# Antibody Fv designs against a (2Fe-2S)-binding protein

The target was a (2Fe-2S)-binding protein from Actinomycetota: MAASKVATLGELTDAVPHRVEVDGVPVCLVRFGDEVKAIHDTCSHQEWSLTDGGTVYGNEVECSLHGSAFDLDDGRPSSLPATRPIPTFAVEIDGDAVLLDVHAPTNDAPFPDH

Starting Fv (numbered sequentially along each chain and prefixed H: or L:, with target residues unprefixed): VH: QVQLQESGPGLVQPSQSLSITCTVSGFSLSSYLLHWVRQSPGKGLEWLGVIINEDAVRYNAAFISRLSISKDNSKSQVFFKMNSLQTNDTAIYFCVRADFKSVAMDYWGQGTLVTVSA VL: DVLMTQTPLSLPVSLGDQASISCRSSQTIHGSSGNTYLEWYLQKPGQSPKLLIYKVSNRFSGVPDRFSGSGSGTDFTLKISRVEAADLGVYYCFQGRPRSHTFGGGTKLEIK

Here is the predicted structure of the unmutated complex.
Amino acid sequence: MAASKVATLGELTDAVPHRVEVDGVPVCLVRFGDEVKAIHDTCSHQEWSLTDGGTVYGNEVECSLHGSAFDLDDGRPSSLPATRPIPTFAVEIDGDAVLLDVHAPTNDAPFPDH
Amino acid sequence: QVQLQESGPGLVQPSQSLSITCTVSGFSLSSYLLHWVRQSPGKGLEWLGVIINEDAVRYNAAFISRLSISKDNSKSQVFFKMNSLQTNDTAIYFCVRADFKSVAMDYWGQGTLVTVSA
Amino acid sequence: DVLMTQTPLSLPVSLGDQASISCRSSQTIHGSSGNTYLEWYLQKPGQSPKLLIYKVSNRFSGVPDRFSGSGSGTDFTLKISRVEAADLGVYYCFQGRPRSHTFGGGTKLEIK
Repeated sequence: MAASKVATLGELTDAVPHRVEVDGVPVCLVRFGDEVKAIHDTCSHQEWSLTDGGTVYGNEVECSLHGSAFDLDDGRPSSLPATRPIPTFAVEIDGDAVLLDVHAPTNDAPFPDH
Repeated sequence: QVQLQESGPGLVQPSQSLSITCTVSGFSLSSYLLHWVRQSPGKGLEWLGVIINEDAVRYNAAFISRLSISKDNSKSQVFFKMNSLQTNDTAIYFCVRADFKSVAMDYWGQGTLVTVSA
Repeated sequence: DVLMTQTPLSLPVSLGDQASISCRSSQTIHGSSGNTYLEWYLQKPGQSPKLLIYKVSNRFSGVPDRFSGSGSGTDFTLKISRVEAADLGVYYCFQGRPRSHTFGGGTKLEIK
């Protein structure tokens, strides 16, 4: 498996978006206790970083630019102006290690051009 | 056992500010949402705002110009401040816990009555 | 903002009756992945509201199965299959979408 360690649980604060870069792919991590969700860090509306001032509420992260929100499980937008999903990734927790493989997204959303 | 306890001034004069402290126990404040809700005879239940984390608070648009919510996780306390009170702000004020993912408001404080009277 | 309209305002019943309470929103309150943040609360006299139902139809821990929630879009219903004395009080619906949080006006369930 190509999953790699991208963070430790101790680096993550509950419900605070955390950015990591894995093989050139920016990823937004969100921790809920012993669980971590991972989505691509780029809002599909105007390619703004979700971790740059983004807000977690429920199982969603809201982009700070225009308020587009994305579901952390399927990457689908839940509020305008975004209308297209963003890539999602499966996360495995091994001890304190947060593991994922950016080459194996869990949905079919296109990666941003960059 | 999950508990939330509001502590406020009881009586406030018009145009003054209201400060209420919610002290929680039985759970880690850093792991839950904290909402503020008030209840009055004329307006029923009104949602006022939610603190998501120290840097993320959402307010009811009708109150955003005069309301501030903050917290101190190490003290297990959430702070509510509302400016420029008028008599129609007389209400029972509740702090309310909610789960981060479901956002369901599962445990309510007993509430504190705030009366705004000259 | 999303307005939540409850009907009826008062619902007189006999113990053992089925009760049905309606909540209608001014706009659709659904989210992606089936996350519709629609909740029901019961407030008994002198008490704080207590959560009954979240996400339209999920009973909160300890809530009897005679309570059921349903609906979608703009129309939501709370049903009580056999009303008991402990069920009397005021019922509120609530929608809690990330940017908008609104209670209904309440429905008082009371004895005929």

All structures were modeled, so every effect on binding should be read as a prediction, not a measurement.

Design 1. Swapping L:serine 33 to proline was predicted to be tolerated. This CDR-L1 serine had only grazed Asp71 and Asp74, and proline made no lasting contact, so there was probably little to lose. The starting Fv remained the running best.

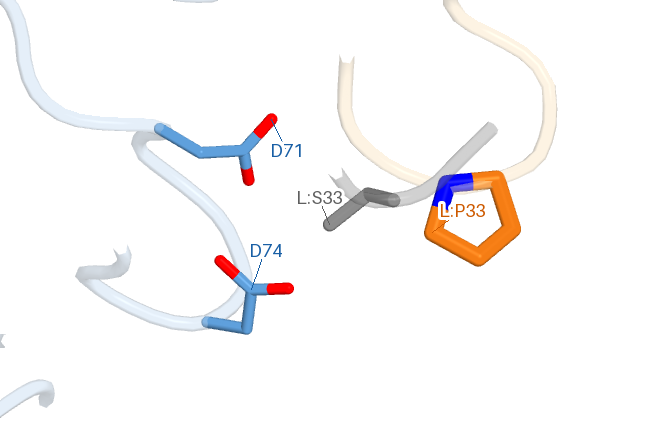
L:serine 33 (gray) to proline (orange), with target residues Asp71 and Asp74 in blue. Dashes in these pictures mark polar contacts in a single prediction; a bond that most other predictions lack is treated as absent in the text.

Design 2. H:valine 103 to phenylalanine, in CDR-H3, was predicted to be severely damaging. Valine had rested against Tyr57, on a target strand. The variant could not be placed reliably, so its contacts were unknown, though the ring may have been too large for that space.

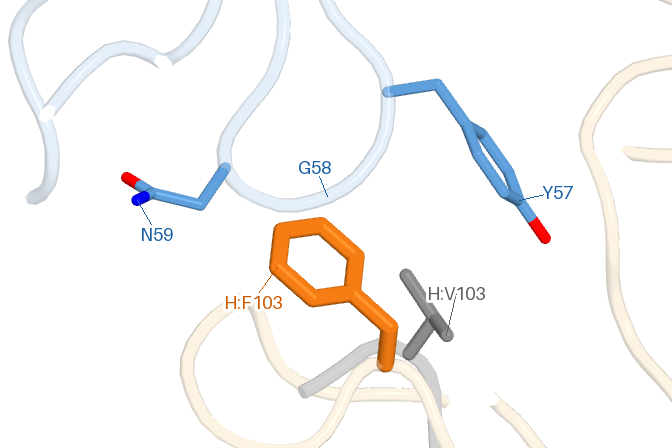
H:valine 103 to phenylalanine, overlaid on the earlier pose beside Tyr57, Gly58 and Asn59.

Design 3. H:lysine 101 to asparagine was predicted to impair binding. The CDR-H3 lysine had lain against Phe32 and formed a salt bridge with Glu35, despite the like charge of nearby Lys37. Asparagine still touched Phe32 but lacked the charge for the bridge, and H:Phe100 lost its own Phe32 contact.

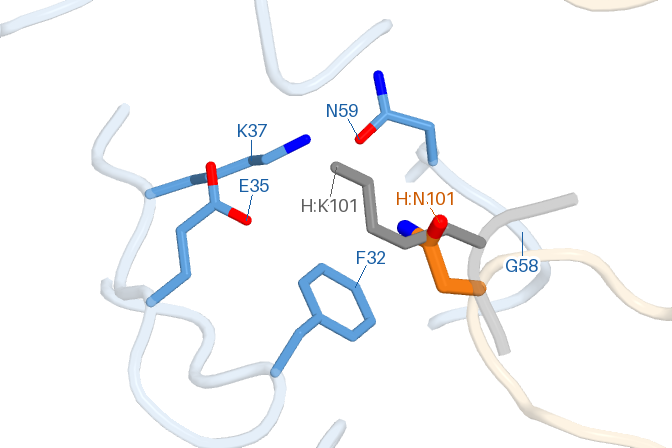
H:lysine 101 to asparagine, with Phe32, Glu35 and Lys37.

Design 4. Swapping H:lysine 101 to serine was predicted to be damaging too. Serine traded the Phe32 and Glu35 contacts for packing and a backbone hydrogen bond with Asn59. Both neutral replacements suggested that pairing with Glu35 outweighed any repulsion from Lys37.

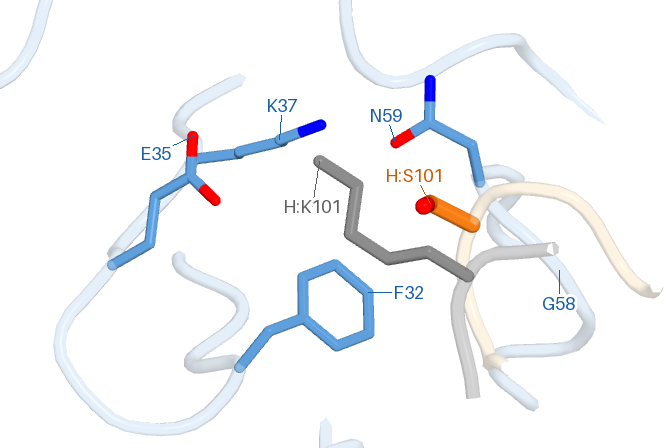
H:lysine 101 to serine, with Phe32, Glu35 and Asn59.

Design 5. L:arginine 99 to proline, in CDR-L3, left predicted binding about unchanged. The salt bridge to Glu62 disappeared, as did the packing of L:His101 against Tyr57. L:Arg97 may have compensated by pairing with Glu60 and hydrogen bonding to Ser78. The swap was not kept.

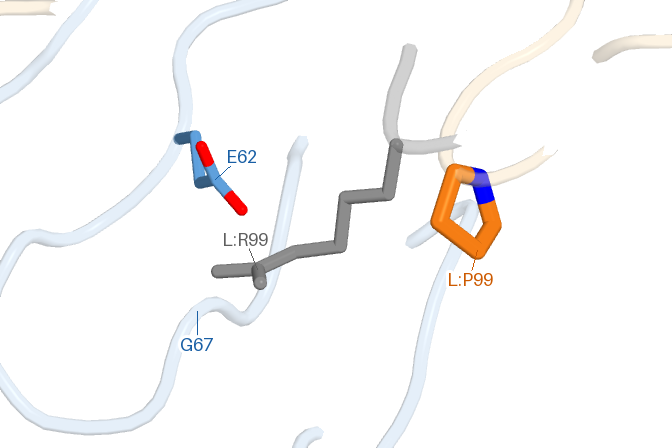
L:arginine 99 to proline, with Glu62 and Gly67.

Design 6. L:serine 32 to alanine was predicted to improve binding. Serine had only skimmed the target, whereas alanine nestled against Glu60, Ala69, Phe70, Asp71 and Ser78, its backbone hydrogen bonding to Glu60. New hydrogen bonds also joined L:Ser33 to Pro77, L:Tyr37 to Glu60 and H:Lys101 to Asn59. Losing the hydroxyl may have let CDR-L1 settle closer. This became the running best.

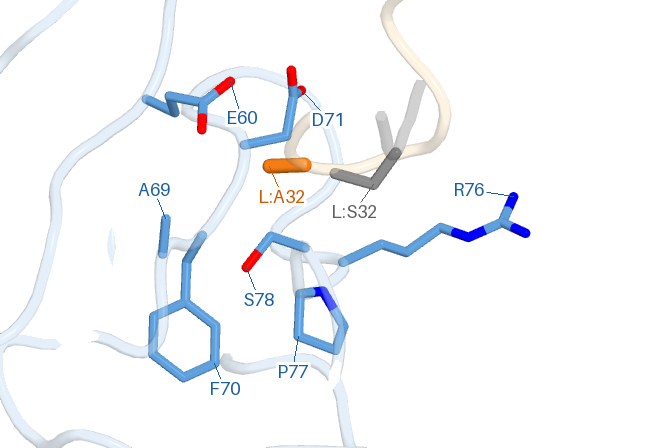
L:serine 32 to alanine, with the old binder overlaid on the new pose near Glu60, Ala69, Phe70, Asp71 and Ser78.

Design 7. H:serine 31 to arginine, in CDR-H1, was predicted to be tolerated. A hydrogen bond to Asp14 was lost, and the new positive charge sat near the target's own Arg31. The contacts did not explain why this cost so little. The running best stood.

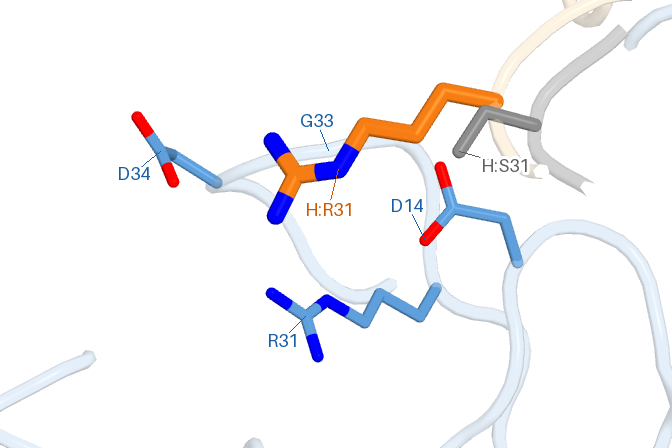
H:serine 31 to arginine, with the target's Asp14 and Arg31.

Design 8. H:lysine 101 to asparagine together with L:arginine 99 to tyrosine was predicted to impair binding greatly. The old residues had formed salt bridges with Glu35 and Glu62, respectively, and the variant gave no trustworthy model of the complex. Removing both charges was a plausible cause, but the tyrosine was never tested alone.

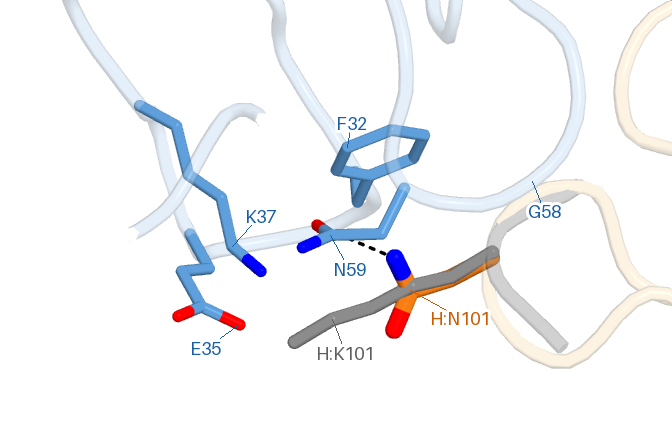
H:lysine 101 to asparagine, with Phe32, Glu35, Lys37 and Asn59.

Design 9. Two CDR-L3 swaps, L:glycine 96 to tyrosine and L:histidine 101 to tryptophan, were together predicted to be damaging. L:Tyr96 pressed against Tyr57, which glycine had hardly reached, and tryptophan preserved histidine's hydrogen bond and packing there. H:His35 and L:Pro98 gained contacts, but L:Ala32 let go of Glu60 and H:Ser31 lost its bond to Asp14. The added bulk may have shifted the Fv at the expense of those outer contacts.

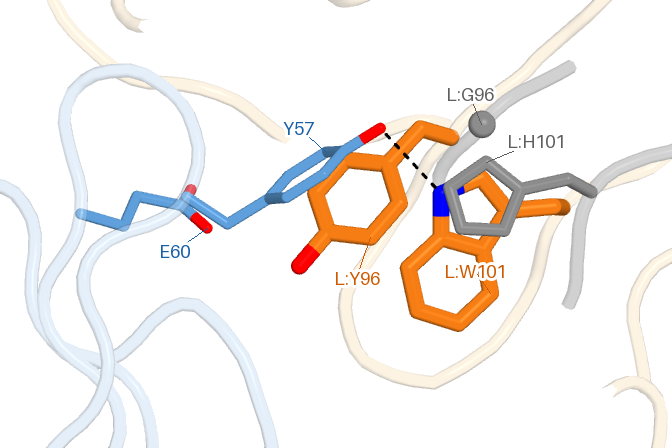
L:glycine 96 to tyrosine and L:histidine 101 to tryptophan, with Tyr57 and Glu60.

Design 10. Combining L:histidine 30 to serine with L:serine 33 to valine was predicted to impair binding. The first swap removed only a faint touch on Ser78. Valine lay against Asp71 and Arg76 but lacked serine's hydrogen bond to Asp74 and backbone bond to Pro77, while L:Ala32 lost Glu60 and Phe70. CDR-L1 appeared less well seated, although neither swap could be blamed alone.

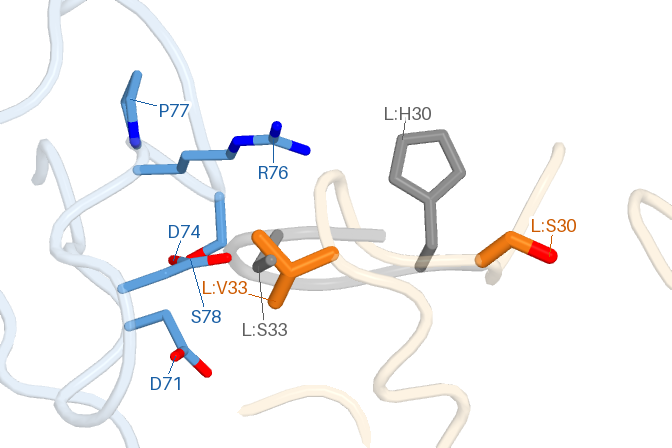
L:histidine 30 to serine and L:serine 33 to valine, with Asp71, Asp74, Arg76, Pro77 and Ser78.

Design 11. With H:lysine 101 to arginine, binding was predicted to stay about the same. Arginine retained the Glu35 salt bridge and the Phe32 and Asn59 contacts, adding a hydrogen bond to Asn59. This supported the inference that the position needed a long, positive side chain. Lysine stayed in the running best.

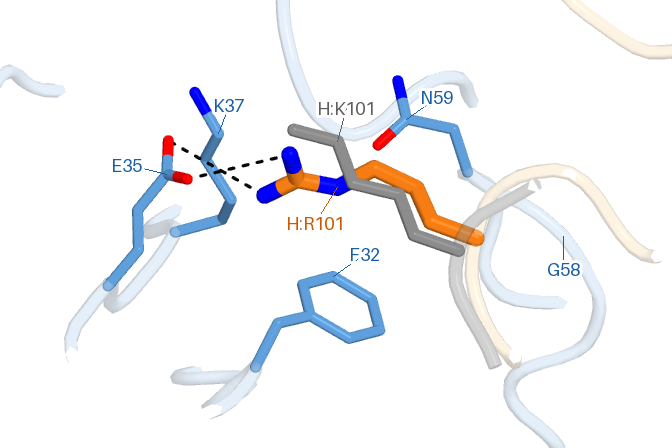
H:lysine 101 to arginine, with Phe32, Glu35 and Asn59.

Design 12. H:leucine 33 to alanine, paired with the reversion of L:alanine 32 to serine, was predicted to be advantageous. In CDR-H1, H:Ala33 still touched Tyr57, and its smaller size apparently made room: H:His35 and H:Phe100 now packed against that ring, the histidine also hydrogen bonding to it. L:Ser32 exchanged alanine's broad contacts for packing and a hydrogen bond at Asp71, and bonds elsewhere to Asp14, Glu60 and Pro77 were lost. This new running best differed from the start only by H:Ala33, which therefore accounted for its predicted gain over the start.

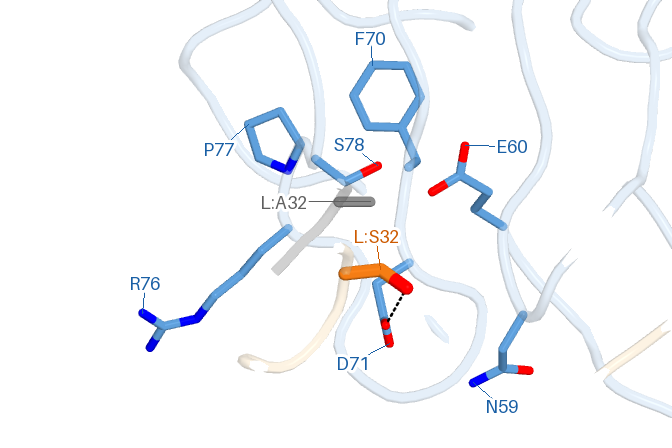
L:alanine 32 to serine, with Glu60, Phe70, Asp71 and Ser78.

Design 13. In CDR-L1, L:glycine 31 to arginine plus L:serine 33 to glycine was predicted to improve binding. Where L:Gly31 had merely brushed Ser78, arginine lay against it and formed a salt bridge with Glu60. L:Gly33 replaced serine's hydrogen bond to Asp71 with a backbone bond to Asp74. L:Ser32 gained packing against Arg76 and hydrogen bonds to Ser78, while CDR-L3 lost contacts with Tyr57 and Gly67. Charge pairing and a more flexible backbone may both have helped, and the two swaps were carried forward together.

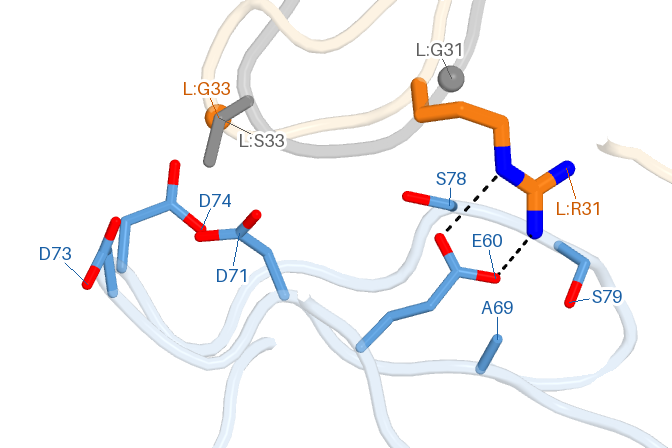
L:glycine 31 to arginine and L:serine 33 to glycine, with Glu60, Asp71, Asp74 and Ser78.

Design 14. H:phenylalanine 100 to leucine, in CDR-H3, was predicted to be damaging. Leucine still met Asp14, Ala15, Phe32 and Tyr57 and kept the backbone bond to Gly58, so the local contacts gave no clear explanation. The flat aromatic ring may have filled the site better. Farther away, L:Ser32 lost its hydrogen bonds to Ser78 as L:Arg31 gained a bond there.

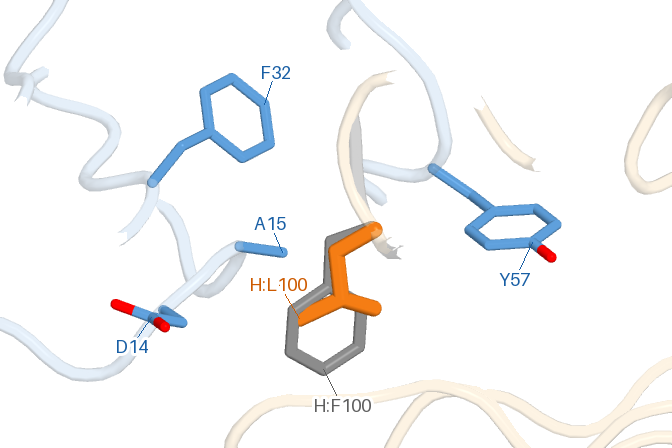
H:phenylalanine 100 to leucine, with Asp14, Ala15, Phe32 and Tyr57.

Design 13 was the best overall and was predicted to bind far better than the start. It carried H:Ala33, L:Arg31 and L:Gly33: VH: QVQLQESGPGLVQPSQSLSITCTVSGFSLSSYALHWVRQSPGKGLEWLGVIINEDAVRYNAAFISRLSISKDNSKSQVFFKMNSLQTNDTAIYFCVRADFKSVAMDYWGQGTLVTVSA VL: DVLMTQTPLSLPVSLGDQASISCRSSQTIHRSGGNTYLEWYLQKPGQSPKLLIYKVSNRFSGVPDRFSGSGSGTDFTLKISRVEAADLGVYYCFQGRPRSHTFGGGTKLEIK

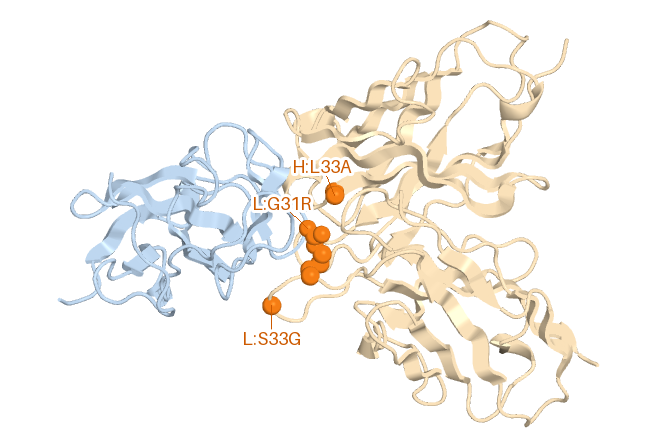
The final complex, with the target pale blue, the Fv pale orange and side chains that differ from the start as orange spheres.

The predictions favored an interface built around Tyr57, with a small residue at H:33, a hydrogen-bonding H:His35, aliphatic H:Ile52 and H:Val103, and an aromatic ring at H:100 that also reached Phe32. Around that center, they favored long, positive side chains facing the target's glutamates: lysine or arginine at H:101 for Glu35, L:Arg31 for Glu60, H:Arg58 for Glu62, and L:Arg97 for both Glu60 and Glu62. Small residues at L:32 and L:33 suited the target loop from Asp74 to Ser78.

The predictions argued against short, neutral residues at H:101, leucine at H:100, and added aromatic bulk beside Tyr57, whether at H:103 or at L:96 and L:101 together. They also disfavored combining L:Ser30 with L:Val33.